Student: What surface of phosphoglucomutase 2 does this antibody Fv cover?

Target sequence: MCCTSVLDKDGVSAAAIAGEMVSFLATKNKSLSQKLSAIYEEYGYHISKNSYFICHDQKVIHSLFERLRNFSGKPDSYPTECGRFCISAVRDLTTGYDSNQPDNKAVLPTSRSSQMITFTFSNGCVATMRTSGTEPKIKYYTELCAAPGNSDVTHLKKELDDLVEAIIENFFEPTKNKLQPKPE

Starting Fv: VH: EVKLVESGGGLVQPGGSRKLSCAASGFTFSDYAMAWVRQAPGKGPEWVAFIRSDGEKKYYADTVTGRFTISRENAKNTLYLEMSSLRSEDTAMYYCARTKENRGIPPILAYWGQGTSVTVSS VL: DVVMTQTPLSLPVSLGDQASISCRSSQSYLGSGANNVLHWYLQKPGQSPKLLIYKASRRFSGVPDRFSGSGSGTDFTLKISRVEAEDLGVYFCSQAYNFHWTFGGGTKLEIK

Backbone model:
Amino acid sequence: MCCTSVLDKDGVSAAAIAGEMVSFLATKNKSLSQKLSAIYEEYGYHISKNSYFICHDQKVIHSLFERLRNFSGKPDSYPTECGRFCISAVRDLTTGYDSNQPDNKAVLPTSRSSQMITFTFSNGCVATMRTSGTEPKIKYYTELCAAPGNSDVTHLKKELDDLVEAIIENFFEPTKNKLQPKPE
Amino acid sequence: EVKLVESGGGLVQPGGSRKLSCAASGFTFSDYAMAWVRQAPGKGPEWVAFIRSDGEKKYYADTVTGRFTISRENAKNTLYLEMSSLRSEDTAMYYCARTKENRGIPPILAYWGQGTSVTVSS
Amino acid sequence: DVVMTQTPLSLPVSLGDQASISCRSSQSYLGSGANNVLHWYLQKPGQSPKLLIYKASRRFSGVPDRFSGSGSGTDFTLKISRVEAEDLGVYFCSQAYNFHWTFGGGTKLEIK
Repeated sequence: MCCTSVLDKDGVSAAAIAGEMVSFLATKNKSLSQKLSAIYEEYGYHISKNSYFICHDQKVIHSLFERLRNFSGKPDSYPTECGRFCISAVRDLTTGYDSNQPDNKAVLPTSRSSQMITFTFSNGCVATMRTSGTEPKIKYYTELCAAPGNSDVTHLKKELDDLVEAIIENFFEPTKNKLQPKPE
Repeated sequence: EVKLVESGGGLVQPGGSRKLSCAASGFTFSDYAMAWVRQAPGKGPEWVAFIRSDGEKKYYADTVTGRFTISRENAKNTLYLEMSSLRSEDTAMYYCARTKENRGIPPILAYWGQGTSVTVSS
Repeated sequence: DVVMTQTPLSLPVSLGDQASISCRSSQSYLGSGANNVLHWYLQKPGQSPKLLIYKASRRFSGVPDRFSGSGSGTDFTLKISRVEAEDLGVYFCSQAYNFHWTFGGGTKLEIK
């Protein structure tokens, strides 16, 4: 949702454009890094971390997501936390659940043939875990957005990195589920 | 009707100890997370502690960590706050609060008792 | 260390007036998560705080429709379209991050 506060303005996501430019410009030179700082000061910060695990066993993929829907052995219960991070919303487009709706029913299109759960955290991070029906991959997309003139970018990146580690450890459980990390 | 009744307040000396209780009725106590929130005279509320419905996760404000312990007895529909090493800045009205929903995402402190007063003074 | 700053500290009104109360969070993160953890309470004299608005804009059970909440990110507003005598008291905003709650210092709504 933080990215959509920027997205709705001109059909162009200034935060998304700025995020992609950070990766490119930071690898080039100092003067480009100064231009990045100016862009962030005007539009705000958008930081993302996306990856996947390889899993060829569809039973494991199914059980991984069912555990998230029946967390701690309790039926029809999503996690309320991930490590130290508090969850403030859940949207499950596989089942049609959305905690942000008054009736808990998702407005966005749903599909029972693919897995997609989005967690919103109280610190502003958003994490989506998903599959497509044909790939032997479980993908994750994480992001954090911050207001213009706020916070050290280094701190924001560390916060997102810590969240990704918590998601991997507590939700993916790659050792238990024998998930293969993304090739280098 | 959700009813939360705090007790156990009163005057206590600095460095002393006190145990507050909150008797809950009108709902299935074991389904809900609970919190303690305090309010010094003329000030805004200050969250003190939070406990999950099963009692297995507890969170404390930095100002009370190591001195206060939240606990619950689900069989008795009672929430507790054990306070030790009390200081003058702990003087406040102490409220018991229940979350809005069973396993709500996020937890929202929706129902509050009338409070019990704790005064730390020599 | 989240700080919730409310303005004004005191808001004198006449009955029937519109009232507007602001809350600003020191938390820098943007996104729908901020709205989900932003709540408003009313504390009438001699009473405990009562939940009024939750998740920034949703009225709690029994709250009249003259109360509305709005805002996003770090800036939030509570509006009362027509102030009535039972609306007088102190209004508090609240946010929670990682199971830690922070409240504002309050805005006193009083008769001018």

Tutor: It covers the target's loop around K74 and E81, the strand from C86 to V90, and patches near N100, N123 and C145. Numbering runs sequentially along each chain, not by an antibody scheme. All structures and binding effects here are computed, not measured.

Student: What happens with heavy-chain N102D and I105P plus light-chain A96L?

Tutor: The modelled interface improves, making this variant the current lead. Heavy-chain D102 gains a backbone hydrogen bond with target K74. Heavy-chain P105 keeps isoleucine's contacts along target I87 to V90 and adds T80, while the larger light-chain L96 reaches target C86. Closer packing may help, but no replacement is tested alone.

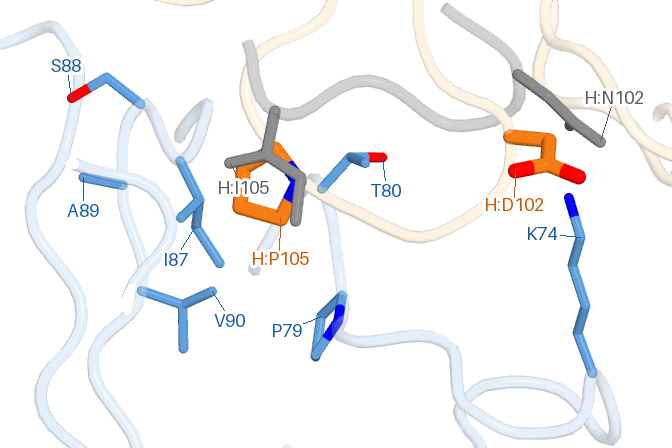
Heavy-chain I105P and N102D near target K74, T80 and I87 to V90, with old side chains gray, new ones orange and target residues blue. In every panel, a dashed line is a polar contact in that particular model; a bond that most other predictions lack is treated as absent in the text.

Student: And heavy-chain Y32E, S53D and D54N?

Tutor: Predicted affinity falls. Heavy-chain D53 forms a salt bridge with target K74, but E32 and N54 lose their predecessors' faint contacts. Hydrogen bonds from heavy-chain D102 to target K74 and heavy-chain Y59 to target G83 also disappear, perhaps outweighing the new charge pair.

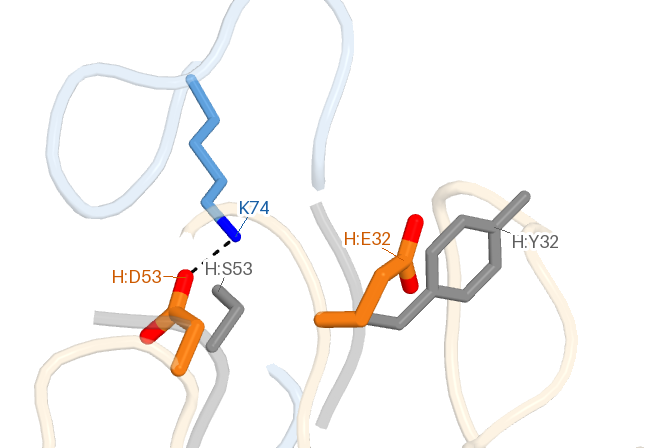
Heavy-chain S53D and Y32E with target K74.

Student: How about heavy-chain P106I and P107Y with light-chain A34G?

Tutor: Predicted binding is greatly reduced. Heavy-chain I106 still meets target S88, but Y107 trades target C86 for a hydrogen bond to T80, which heavy-chain P105 stops touching. Light-chain position 34 makes no lasting contact either way. Prolines restrict the backbone, so removing both may unsettle CDR-H3.

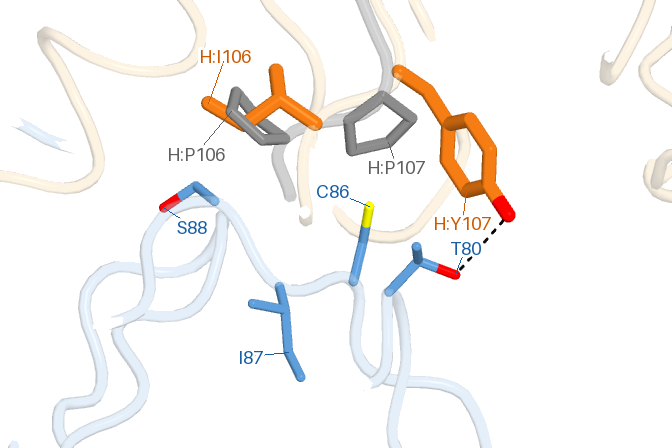
Heavy-chain P107Y and P106I near target T80, C86, I87 and S88.

Student: What about heavy-chain Y59D and P107R with light-chain G31N?

Tutor: This variant ranks worse. Heavy-chain R107 leaves target C86, hydrogen-bonding to T80 and forming a salt bridge with E81, and light-chain N31 reaches target G124. However, the short heavy-chain D59 loses tyrosine's bond to the target G83 backbone. The added polar contacts apparently cannot cover the losses.

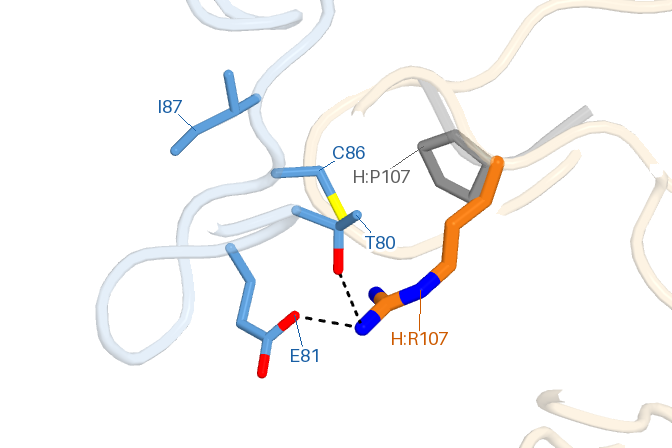
Heavy-chain P107R near target T80, E81, C86 and I87.

Student: Suppose the light chain takes Y29D, G33A and F60E?

Tutor: Predicted affinity rises, and this becomes the current lead. Light-chain Y29 rests against target H155 and L156, whereas D29 only skims the area around A146. Light-chain A33 grazes target T120, E60 stays out of contact, and N98 gains a hydrogen bond to target E159. These modest changes do not clearly explain the gain.

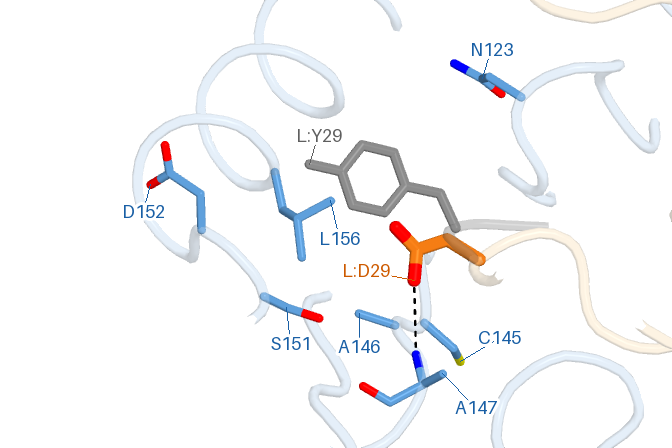
Light-chain Y29D near target N123, C145 to A147 and L156.

Student: And heavy-chain R52W, R103S and P107W?

Tutor: The modelled interface deteriorates sharply, leaving no reliable placement of the antibody. In the current lead, heavy-chain R52 bonds to target S72 and pairs with E81, R103 touches target S77, and P107 touches target C86. Tryptophan cannot supply that salt bridge, though any of these replacements could be responsible.

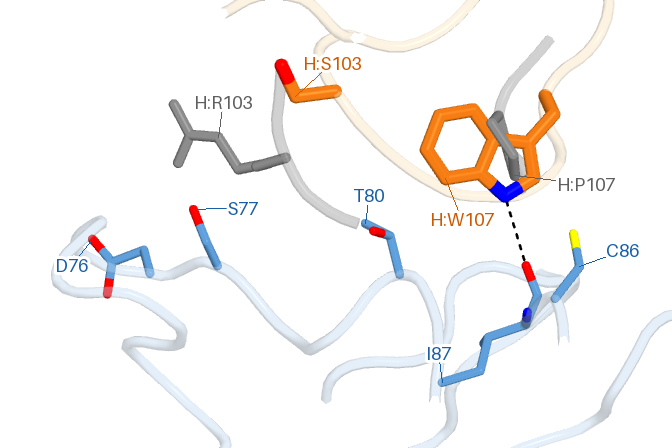
Heavy-chain P107W and R103S near target S77, T80 and C86.

Student: What do heavy-chain Y59M and G104L with light-chain R58K do?

Tutor: Predicted binding is reduced. Heavy-chain M59 lacks tyrosine's hydroxyl and loses the bond to target G83, while L104, like glycine, merely brushes the target. Light-chain K58 keeps arginine's charge but loses its bond to the target N100 backbone, possibly through shorter reach.

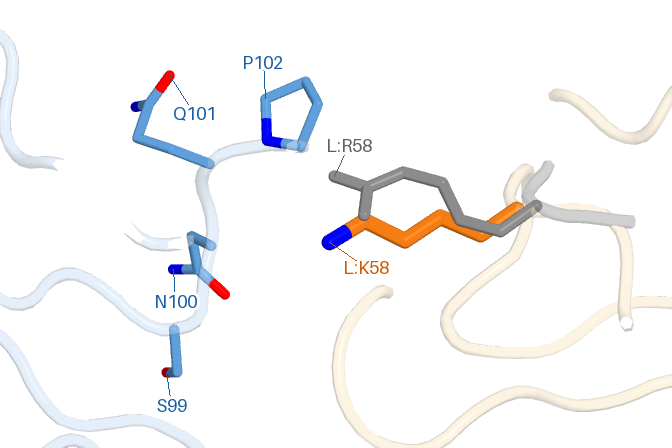
Light-chain R58K beside target S99 to P102.

Student: What if heavy-chain D102N and P105I restore the starting residues, alongside light-chain A34G?

Tutor: Predicted binding is essentially unchanged, so the current lead stays. Heavy-chain N102 loses the bond to target K74, but I105 covers the same target residues as proline. Light-chain G34 remains out of contact, while S28 gains bonds to target A147 and N150. Either proline or isoleucine appears workable at heavy-chain 105.

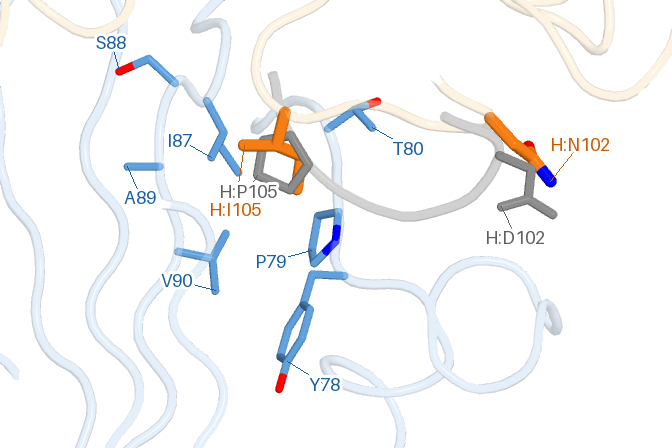
Heavy-chain P105I and D102N near target T80 and I87 to V90.

Student: How do light-chain D29W, L30F and N98F fare?

Tutor: Predicted affinity falls. Light-chain W29 settles against target N123, and F30 shifts from that residue to C145. Light-chain F98 touches target F85, N123 and E159 but loses asparagine's hydrogen bond to E159. So many aromatic rings may fit this largely polar patch poorly.

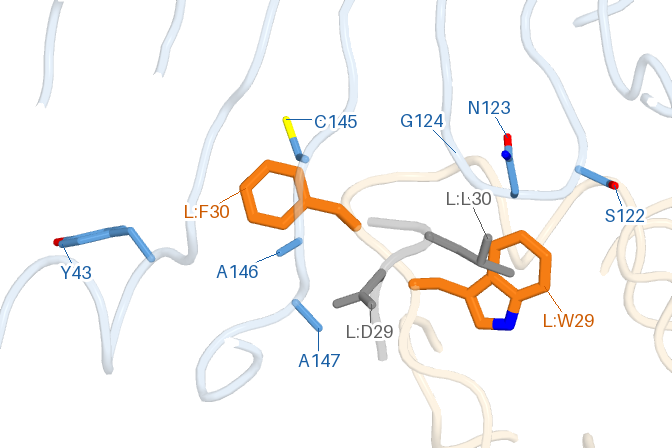
Light-chain D29W and L30F near target N123 and C145.

Student: And light-chain L30T alone?

Tutor: It ranks about the same and is not kept. Leucine lies against target N123, whereas the smaller threonine only grazes S122 to G124. Light-chain A33 gains contact with target S122 and light-chain N36 bonds to target N100, perhaps compensating.

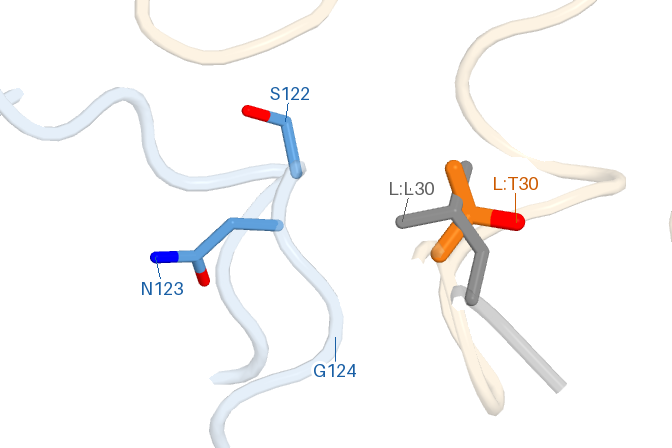
Light-chain L30T beside target S122, N123 and G124.

Student: What about light-chain N98V alone?

Tutor: The modelled interface improves, and this variant becomes the current lead. Valine gives up the hydrogen bond to target E159, keeps the backbone bond with S122, and gains contact with F85 and a backbone-to-backbone bond with C86. A compact, branched hydrophobe probably fits against F85 while letting the backbones pair. Phenylalanine also reaches F85, but without that pairing.

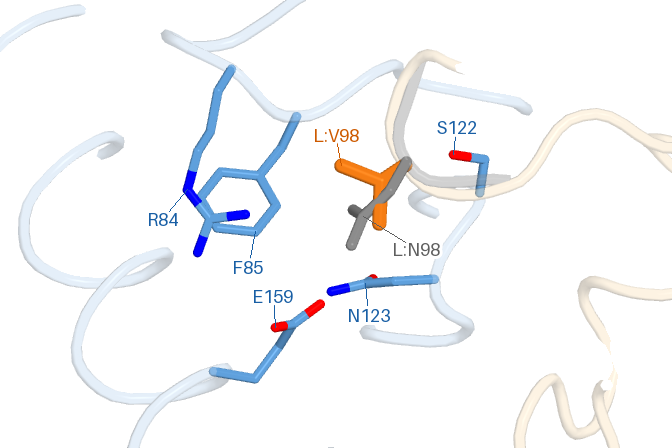
Light-chain N98V near target F85, S122 and E159.

Student: And heavy-chain P105G?

Tutor: Predicted affinity falls steeply. Proline covers target T80 and I87 to V90, whereas glycine retains only a trace of contact with T80 and I87. Since the variant with isoleucine here holds its rank, lost nonpolar bulk is the likely cause, perhaps compounded by glycine's flexibility.

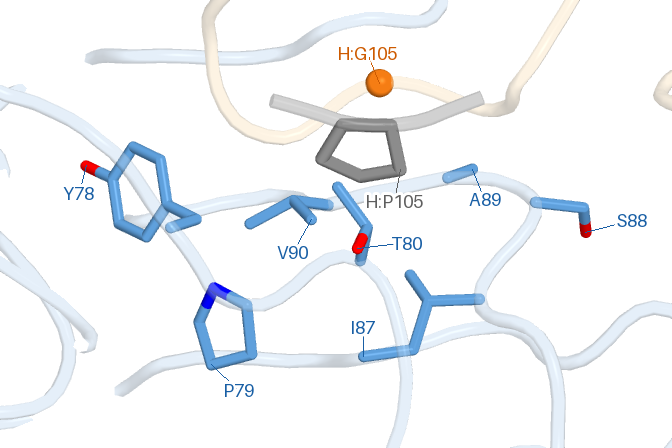
Heavy-chain P105G near target T80 and I87 to V90.

Student: What comes of heavy-chain Y59G with light-chain D29M and L96K?

Tutor: The variant ranks far worse, and its binding position is uncertain. In the current lead, heavy-chain Y59 bonds to target G83, and light-chain D29 now touches target A146 and bonds to A147 and N150. Glycine and methionine cannot reproduce those side-chain bonds. Lysine may also bury a charge where light-chain L96 meets target C86 and S122.

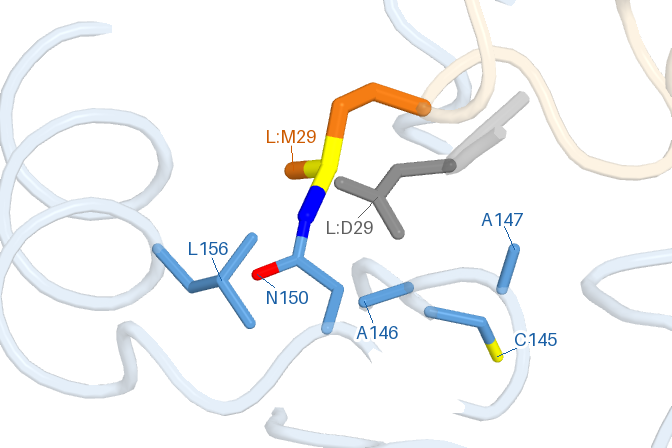
Light-chain D29M near target A146, A147 and N150.

Student: And light-chain D29E, R58Y and Y97D?

Tutor: Predicted binding is severely reduced, with no dependable model of the complex. Glutamate may be too long for light-chain D29's hydrogen bonds. The other replacements remove the arginine bonded to target N100 and the ring resting on target N123. Their separate effects are unknown.

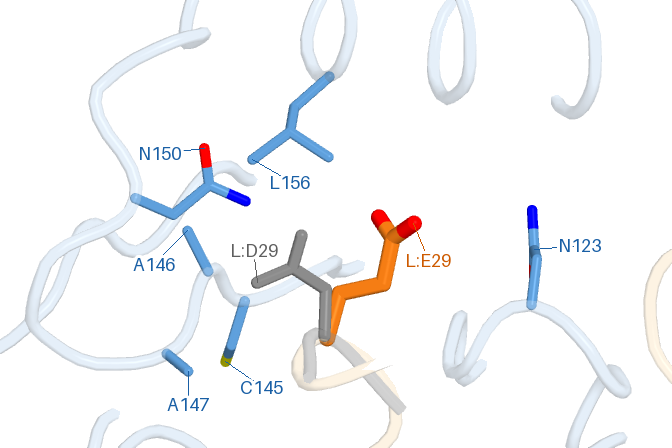
Light-chain D29E, laid onto the earlier design's pose, near target A146, A147 and N150.

Student: Which design ranks best overall?

Tutor: The current lead, which carries heavy-chain N102D and I105P with light-chain Y29D, G33A, F60E, A96L and N98V. It ranks far better than the start, and its interface is confidently predicted.

Final Fv: VH: EVKLVESGGGLVQPGGSRKLSCAASGFTFSDYAMAWVRQAPGKGPEWVAFIRSDGEKKYYADTVTGRFTISRENAKNTLYLEMSSLRSEDTAMYYCARTKEDRGPPPILAYWGQGTSVTVSS VL: DVVMTQTPLSLPVSLGDQASISCRSSQSDLGSAANNVLHWYLQKPGQSPKLLIYKASRRESGVPDRFSGSGSGTDFTLKISRVEAEDLGVYFCSQLYVFHWTFGGGTKLEIK

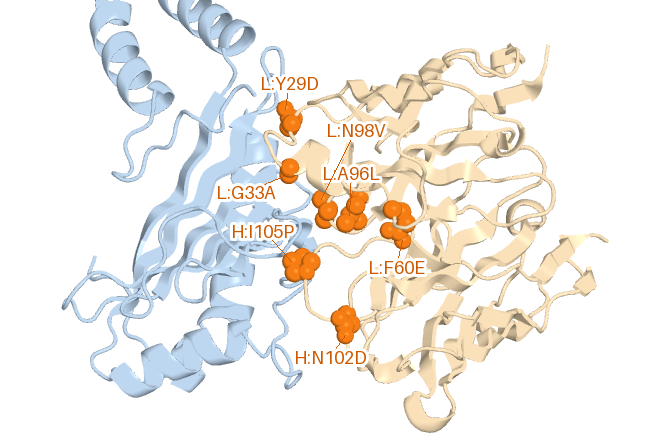
The whole final complex, with the target pale blue, the binder pale orange and side chains that differ from the start as orange spheres.

Student: So what does this target want from a binder?

Tutor: The predictions favor compact nonpolar side chains along the target's F85 to V90 stretch. Single replacements give the clearest evidence, supporting valine over asparagine at light-chain 98 and proline over glycine at heavy-chain 105, where isoleucine also seems acceptable. Heavy-chain P106 and P107 and light-chain L96 and F99 complete this patch, and light-chain Y97 covers target N123.

Around it, the predictions favor well-placed polar partners: heavy-chain R52 for target E81, heavy-chain Y59 for target G83, light-chain R58 for target N100, and light-chain D29 for target A147 and N150. That evidence comes from grouped replacements and is less certain.

They argue against emptying heavy-chain 105 and, more tentatively, against large side chains at heavy-chain 107, crowding the light-chain loops with aromatics, or gaining a salt bridge at the expense of existing contacts.